# Nanobody variants against CpcD

A glutamate in a loop near the N-terminus of CpcD, a protein from the Terrabacteria group, sat amid the site modelled for this 119-residue nanobody. Nothing here was measured: the structures were computed, and every verdict on binding was inferred from them.

Target sequence: MPSIESPVQICCPRLPLAIYREVRAHLRQVEGVEVELLPQMSLQFDYLQSQVGGIDIRYTQAATTQSVERVGQILAYYGDRYGSWQAI

Starting nanobody: EVQLVESGGGLVQPGGSLRLSCAASGFTIILYSMSWVRQAPGKGLEWIGRIISVGVTSYNPSLQSLVTISRDNSKNTLYLQMNSLRAEDTATYYCARGSRTSSYVLAYWGQGTTVTVSS

The predicted pose of the binder on its target:
Amino acid sequence: MPSIESPVQICCPRLPLAIYREVRAHLRQVEGVEVELLPQMSLQFDYLQSQVGGIDIRYTQAATTQSVERVGQILAYYGDRYGSWQAI
Amino acid sequence: EVQLVESGGGLVQPGGSLRLSCAASGFTIILYSMSWVRQAPGKGLEWIGRIISVGVTSYNPSLQSLVTISRDNSKNTLYLQMNSLRAEDTATYYCARGSRTSSYVLAYWGQGTTVTVSS
């Protein structure tokens, strides 16, 4: 069983729902990776705030070091385009 | 066996810059959170920052403008870049690995490398 930090929870403020769904779809293609979107739990109203509170990433026994590397690459692509990810 | 070895410490003049290294063995650094912590002589521990498995960094707000954490996955090595050093930055600098389930629990520590900022 690989010893991998799990779960990993992150958010990108103001990332549109459609892009969160795209990120989830891309991450789910990686071997050993389970991904779900987190609900928005903020009580502070903000027109620019995403309706999604973040992404929950979990690694199964099928995950390898390459899986973790690929997840990082996918997230970097979106972070470069839409704004830096933050740890929750 | 998990092992963390810090290096790159030494004497540096005020205003200078220094990059510290933390060579990891017995595990792959991208699979865990990694932190830098320092301890000035006679003082308590001060958390500097961390990088989590997916590459996201977080910093102590009081140090954020002075430090940058990075890593080189091919060398299994964590880095701390420090700029505009002052005498108060004199300390022993440690790298530490988080636990499997929490990046806030620092389960494994290196022996530290000492930085002295002096004229």

Residues are numbered sequentially along each chain, not by an antibody scheme. That glutamate, target E5, met binder L31 and S33 in CDR1 and S53 in CDR2. Both CDRs also reached a target helix spanning T65 to L75, while R100 in CDR3 shared a backbone hydrogen bond with target S6. Every edit was to the binder, and each mutant was compared with its parent, the best design at that point.

## 1. L31I

L31 rested against target I4 and V68 and shared a backbone hydrogen bond with E5. L31I was predicted to be deleterious. The mutant could not be placed reliably, leaving the cause open, though branching next to the backbone may fit poorly here.

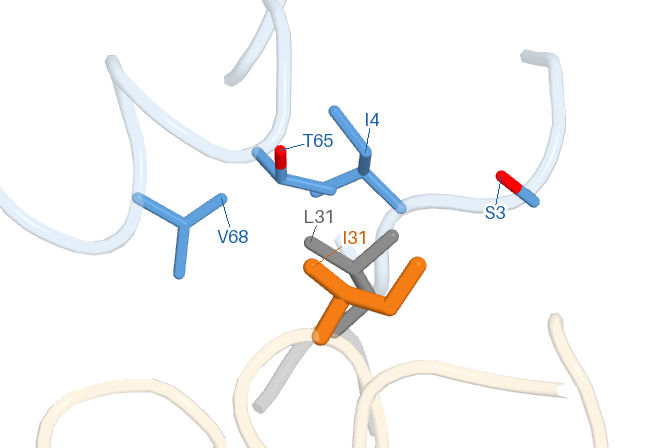
L31I near target S3, I4, T65 and V68, with the old side chain gray, the new one orange and target residues blue. These views use one predicted model apiece and draw its polar contacts as dashes; only those that persist from model to model count as bonds in the text.

## 2. S53Y+V54T

In CDR2, S53 touched target E5, and V54 lay against target V8 and L75. The mutant was predicted to bind far worse. No dependable pose emerged. Tyrosine may have been too bulky beside E5, but the edits were not separated.

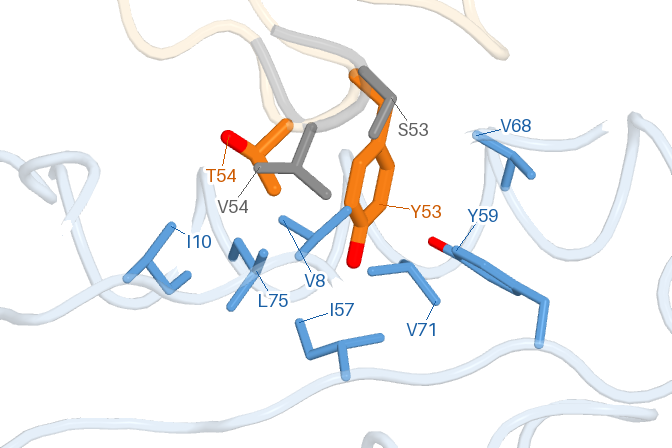
S53Y+V54T laid onto the parent's pose, near target V8, I10, Y59, V71 and L75.

## 3. S53R

S53R put a long, positive side chain where serine had touched target E5. It was predicted to be very harmful. The binding mode was unresolved; limited room probably mattered more than complementary charge.

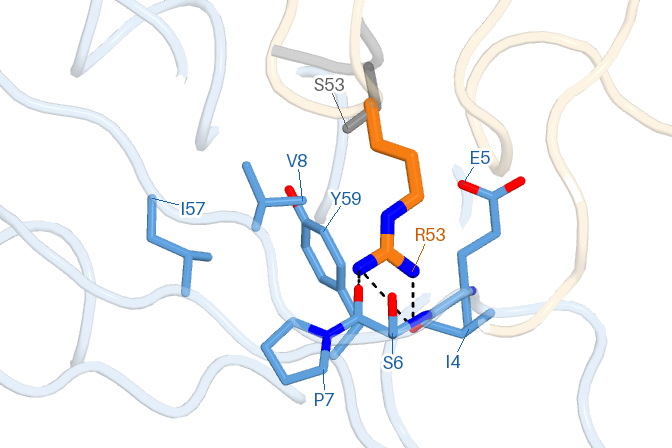
S53R beside target residues I4 to V8, I57 and Y59.

## 4. I30Y

I30 of CDR1 leaned on the target helix at T65, V68 and E69. With I30Y, the nanobody was predicted to bind worse. Its placement was uncertain, so a poor fit of the ring against the helix remained a guess.

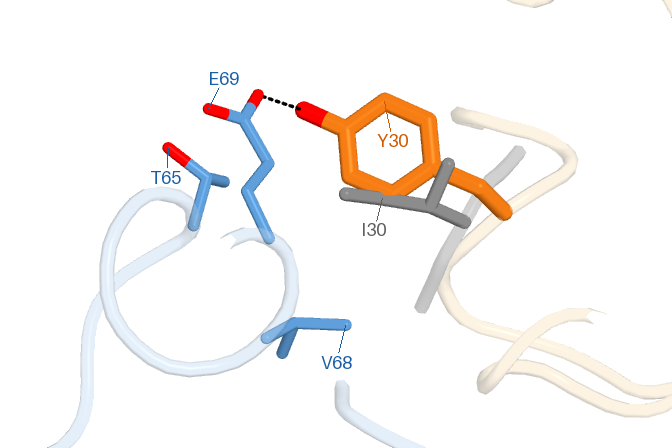
I30Y with target T65, V68 and E69.

## 5. I52L+Y104R

I52 in CDR2 only grazed target E5, V8, I10 and A87, as Y104 in CDR3 did target I88. The pair was predicted to be beneficial, and this mutant became the parent.

L52 settled against target A87, and R104 hydrogen-bonded to the backbone of I88. Binder S33 added a side-chain hydrogen bond to target E5, while binder V56 traded target A87 for I10. A closer fit at the target's C-terminal end may have helped, though neither edit could be credited alone.

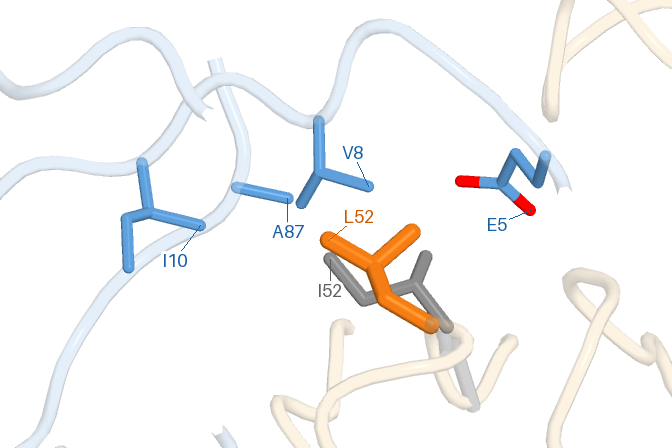
I52L among target E5, V8, I10 and A87.

## 6. L31Y+V54T

L31 contacted target I4 and V68, and V54 now touched target V8, V71 and L75. Together these edits were predicted to be neutral, so the parent stayed.

Y31 kept leucine's contacts and added packing and hydrogen bonds with target T65, while T54 lost V71. Elsewhere, binder S33 gave up its side-chain bond to target E5. Gains and losses may have cancelled.

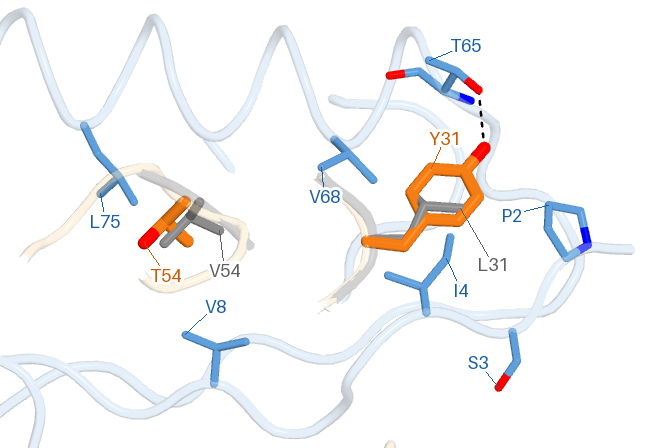
L31Y+V54T near target I4, V8, T65, V68 and L75.

## 7. Y32F

Y32 in CDR1 lay against target S3, and Y32F removed its hydroxyl. The edit was predicted to be helpful and was carried forward. F32 still touched S3, and binder S53 gained a backbone hydrogen bond with target E5. The hydroxyl, which had no target partner in this parent, may have cost more to bury than it returned.

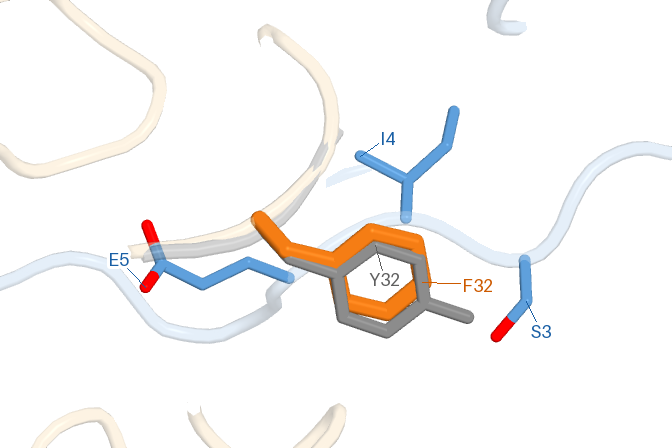
Y32F beside target S3, I4 and E5.

## 8. S33N

S33 hydrogen-bonded to target E5 through both backbone and side chain. S33N was predicted to be strongly deleterious. No trustworthy complex was obtained. Asparagine can also donate hydrogen bonds, but was perhaps too large to stand in for serine.

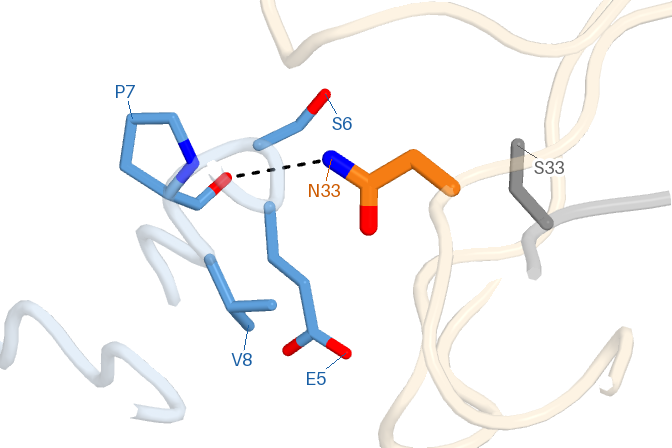
S33N with target E5, S6, P7 and V8.

## 9. F32M

F32M exchanged a rigid ring, which rested on target S3 alone, for a flexible side chain. This mutant was predicted to bind better and became the parent. M32 stretched along target S3, I4 and E5, and binder R100 picked up contact with S3. Methionine probably followed the loop more closely than a flat ring could.

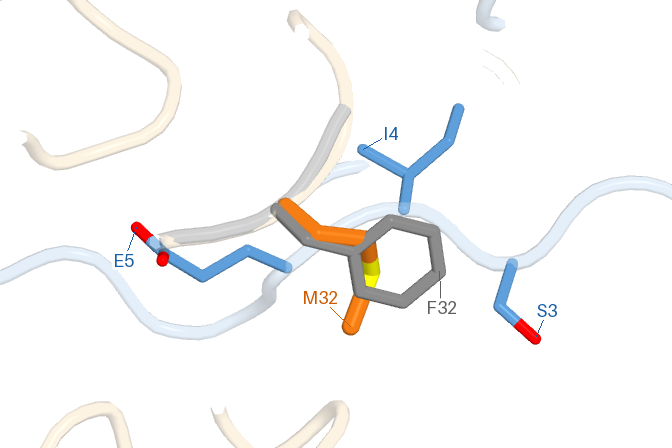
F32M alongside target S3, I4 and E5.

## 10. S33T+S53P

Both serines hydrogen-bonded to target E5 in the parent. Replacing them was predicted to be very harmful. T33 preserved its bonds, whereas P53 touched target E5 and V8 without hydrogen-bonding, and binder V54 lost target V71. Proline, which lacks a donor and constrains the backbone, seemed the likelier cause, but was not tested alone.

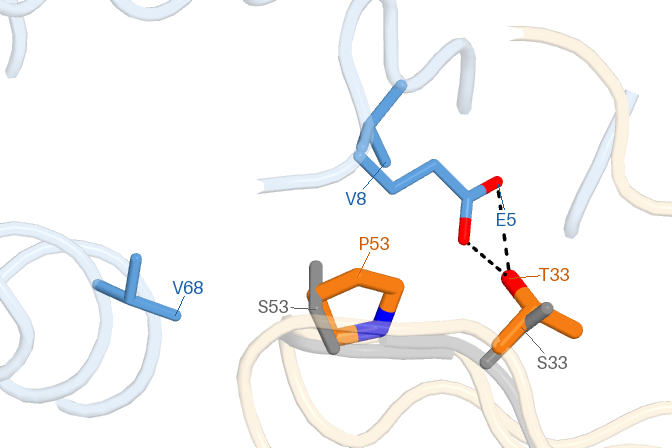
S33T+S53P near target E5, V8 and V68.

## 11. L31Q

By now L31 nestled among target P2, I4, T65 and V68. L31Q was predicted to bind far worse. Q31 retained only the contact with I4 and the backbone bond to E5, and binder V54 came away from target V8. A polar amide was probably ill suited to this largely nonpolar patch.

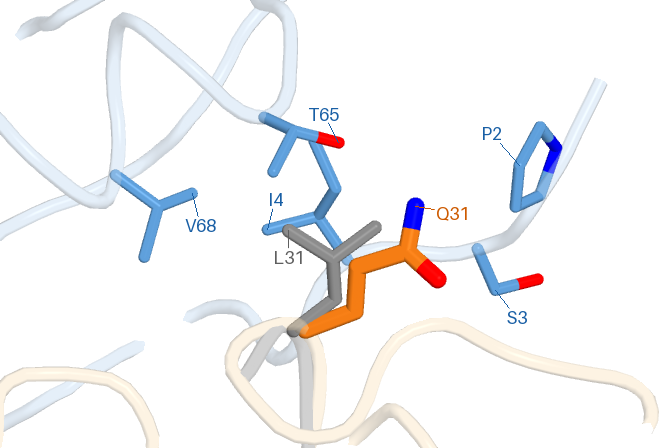
L31Q among target P2, S3, I4, T65 and V68.

## 12. S33K

S33K replaced the hydroxyl bonded to target E5 with a long, positively charged chain. The edit was predicted to be severely deleterious. K33 scarcely reached E5, its hydrogen bonds were gone, and binder R104 lost its bond to target I88. Lysine's length probably disturbed the fit more than its charge could offset.

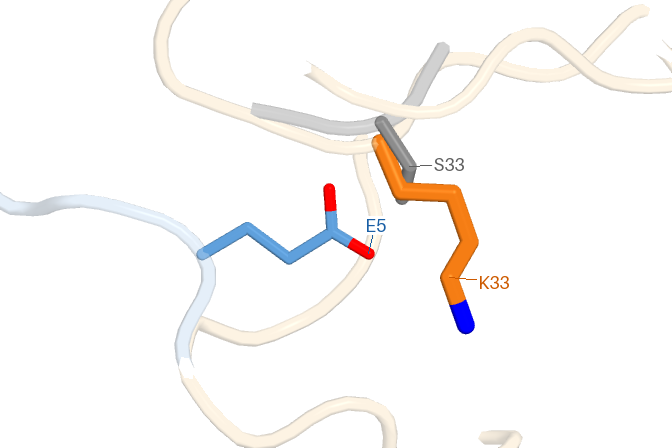
S33K beside target E5.

## 13. I30R

I30 sat against target T65 and E69. I30R was predicted to be harmful. R30 formed a salt bridge with E69 but left T65. An ion pair competing with water may have been a poor trade for isoleucine's compact nonpolar contact.

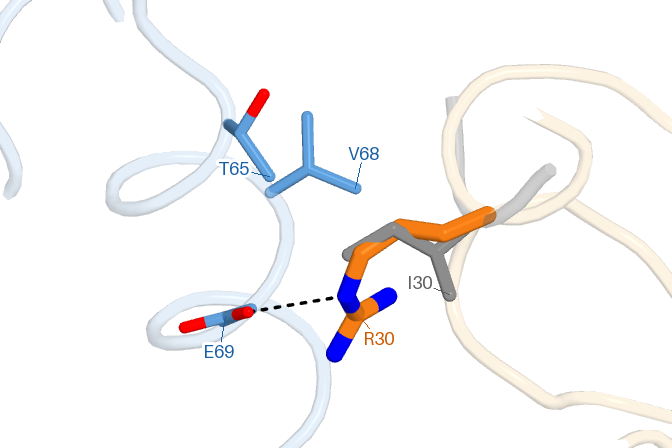
I30R facing target T65, V68 and E69.

## 14. S53T+R104G

S53 hydrogen-bonded to target E5, and R104 to the backbone of target I88. The combination was predicted to be harmless, but brought no gain and was not kept.

T53 only brushed the target, and G104 made no lasting contact. However, S102 in the binder's CDR3 gained a hydrogen bond to target E5, and binder I30 reached target V68, which may have compensated.

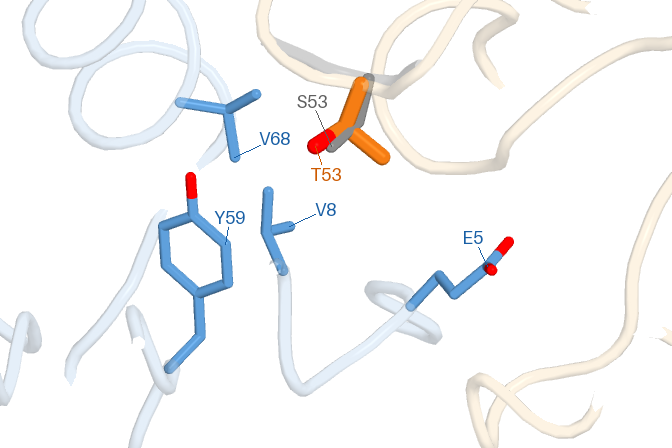
S53T near target E5, V8, Y59 and V68.

## 15. T28I+M32Y

T28 in CDR1 skimmed target T65, while M32 lay along target S3, I4 and E5. The mutant was predicted to bind worse. I28 remained peripheral, and Y32 hydrogen-bonded to S3 but gave up I4 and E5. That lost packing was the likely cause, consistent with the earlier edits at position 32, although T28I may have contributed.

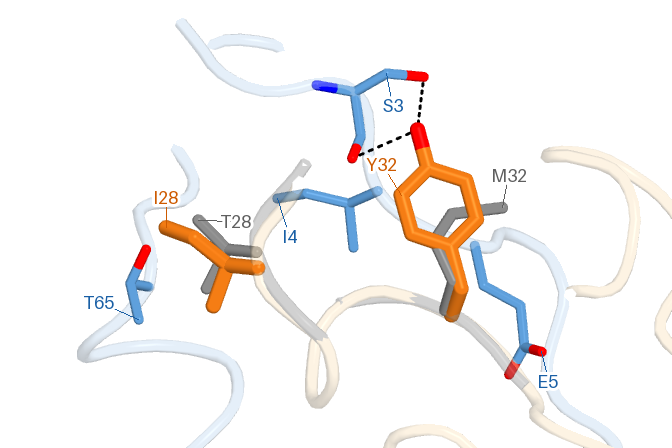
T28I+M32Y with target S3, I4, E5 and T65.

## 16. M32N+S53L

M32 covered target S3 to E5, and S53 hydrogen-bonded to E5. This pair of edits was predicted to be highly deleterious. Without a credible pose, contacts offered no explanation. Less nonpolar surface at 32, crowding at 53, or both could have been responsible.

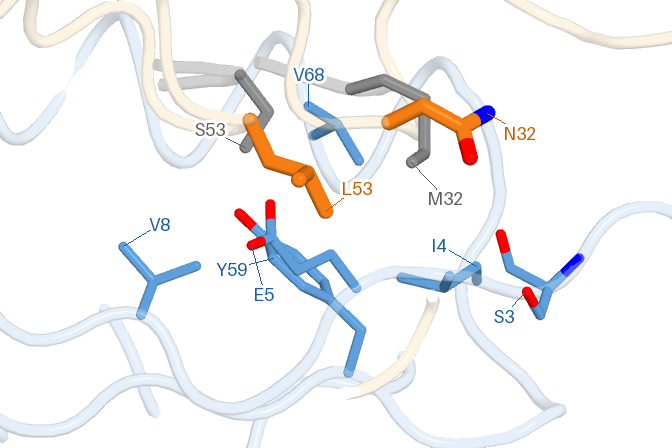
M32N+S53L near target S3, I4, E5, V8, Y59 and V68.

## 17. L31S

L31S shortened the side chain lying among target P2, I4, T65 and V68. It was predicted to be harmful. S31 kept I4 and the backbone bond to E5 but no longer reached the others. Binder T28 gained contact with target T65, apparently too little to make up for the underfilled patch.

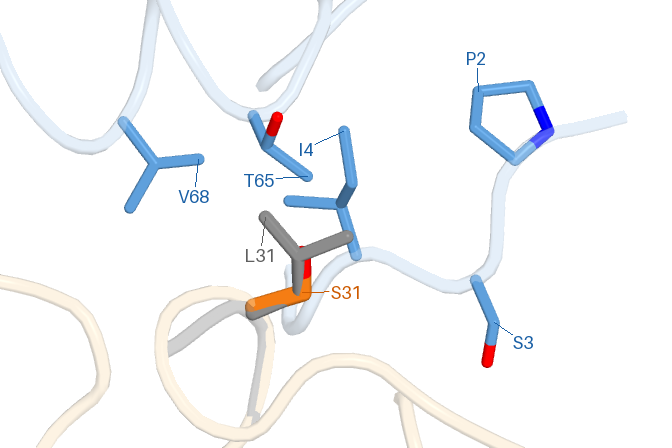
L31S among target P2, S3, I4, T65 and V68.

## 18. S33Y

S33Y put an aromatic ring in place of the serine that held target E5 by backbone and side chain. The nanobody was predicted to bind much worse. It found no reliable placement; as with asparagine and lysine, excess size was a plausible reason.

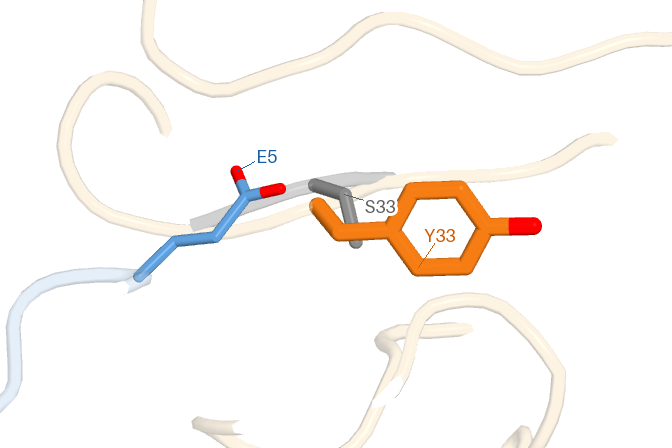
S33Y next to target E5.

## The best design

Mutant 9 was the best overall. It carried I52L+Y104R and Y32M, reached by way of phenylalanine, and was predicted to bind far better than the start, with a confidently modelled interface.

Final sequence: EVQLVESGGGLVQPGGSLRLSCAASGFTIILMSMSWVRQAPGKGLEWIGRILSVGVTSYNPSLQSLVTISRDNSKNTLYLQMNSLRAEDTATYYCARGSRTSSRVLAYWGQGTTVTVSS

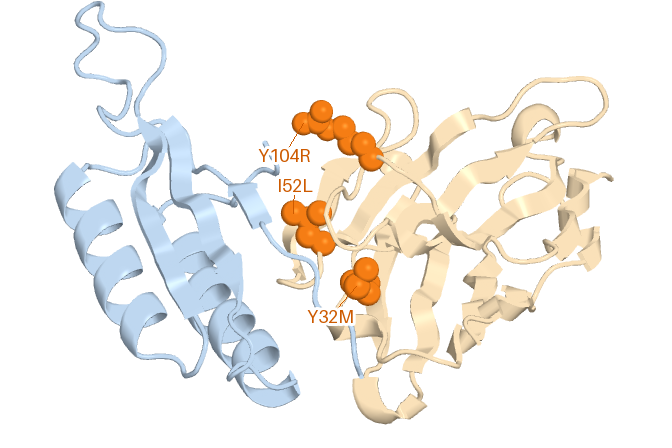
The whole final complex, with the target pale blue, the binder pale orange and the side chains that differ from the start as orange spheres.

## What this target wants

The predictions favored small hydrogen-bond donors around target E5, namely serines at binder positions 33 and 53. Every mutant that replaced S33 fared far worse, as did those with a large residue or proline at 53. T53 was tolerated alongside R104G. Backbone bonds from binder L31 and R100 to target E5 and S6 also held this loop.

Around that polar centre, the models preferred nonpolar side chains on the binder: isoleucine at 30 against the helix, leucine at 31 between helix and loop, and flexible methionine at 32 along the loop. Tyrosine at 31 was tolerated together with V54T, whereas isoleucine, serine and especially glutamine were disfavored. Binder V54 covered target V8, V71 and L75, and binder V56 met target I10, W85 and Q86. Binder L52 and R104 were favored as a pair near target A87 and I88.

The predictions argued against adding a positive charge simply because a glutamate was near, as in S33K, S53R and I30R, and against giving up nonpolar packing for a new hydrogen bond or salt bridge.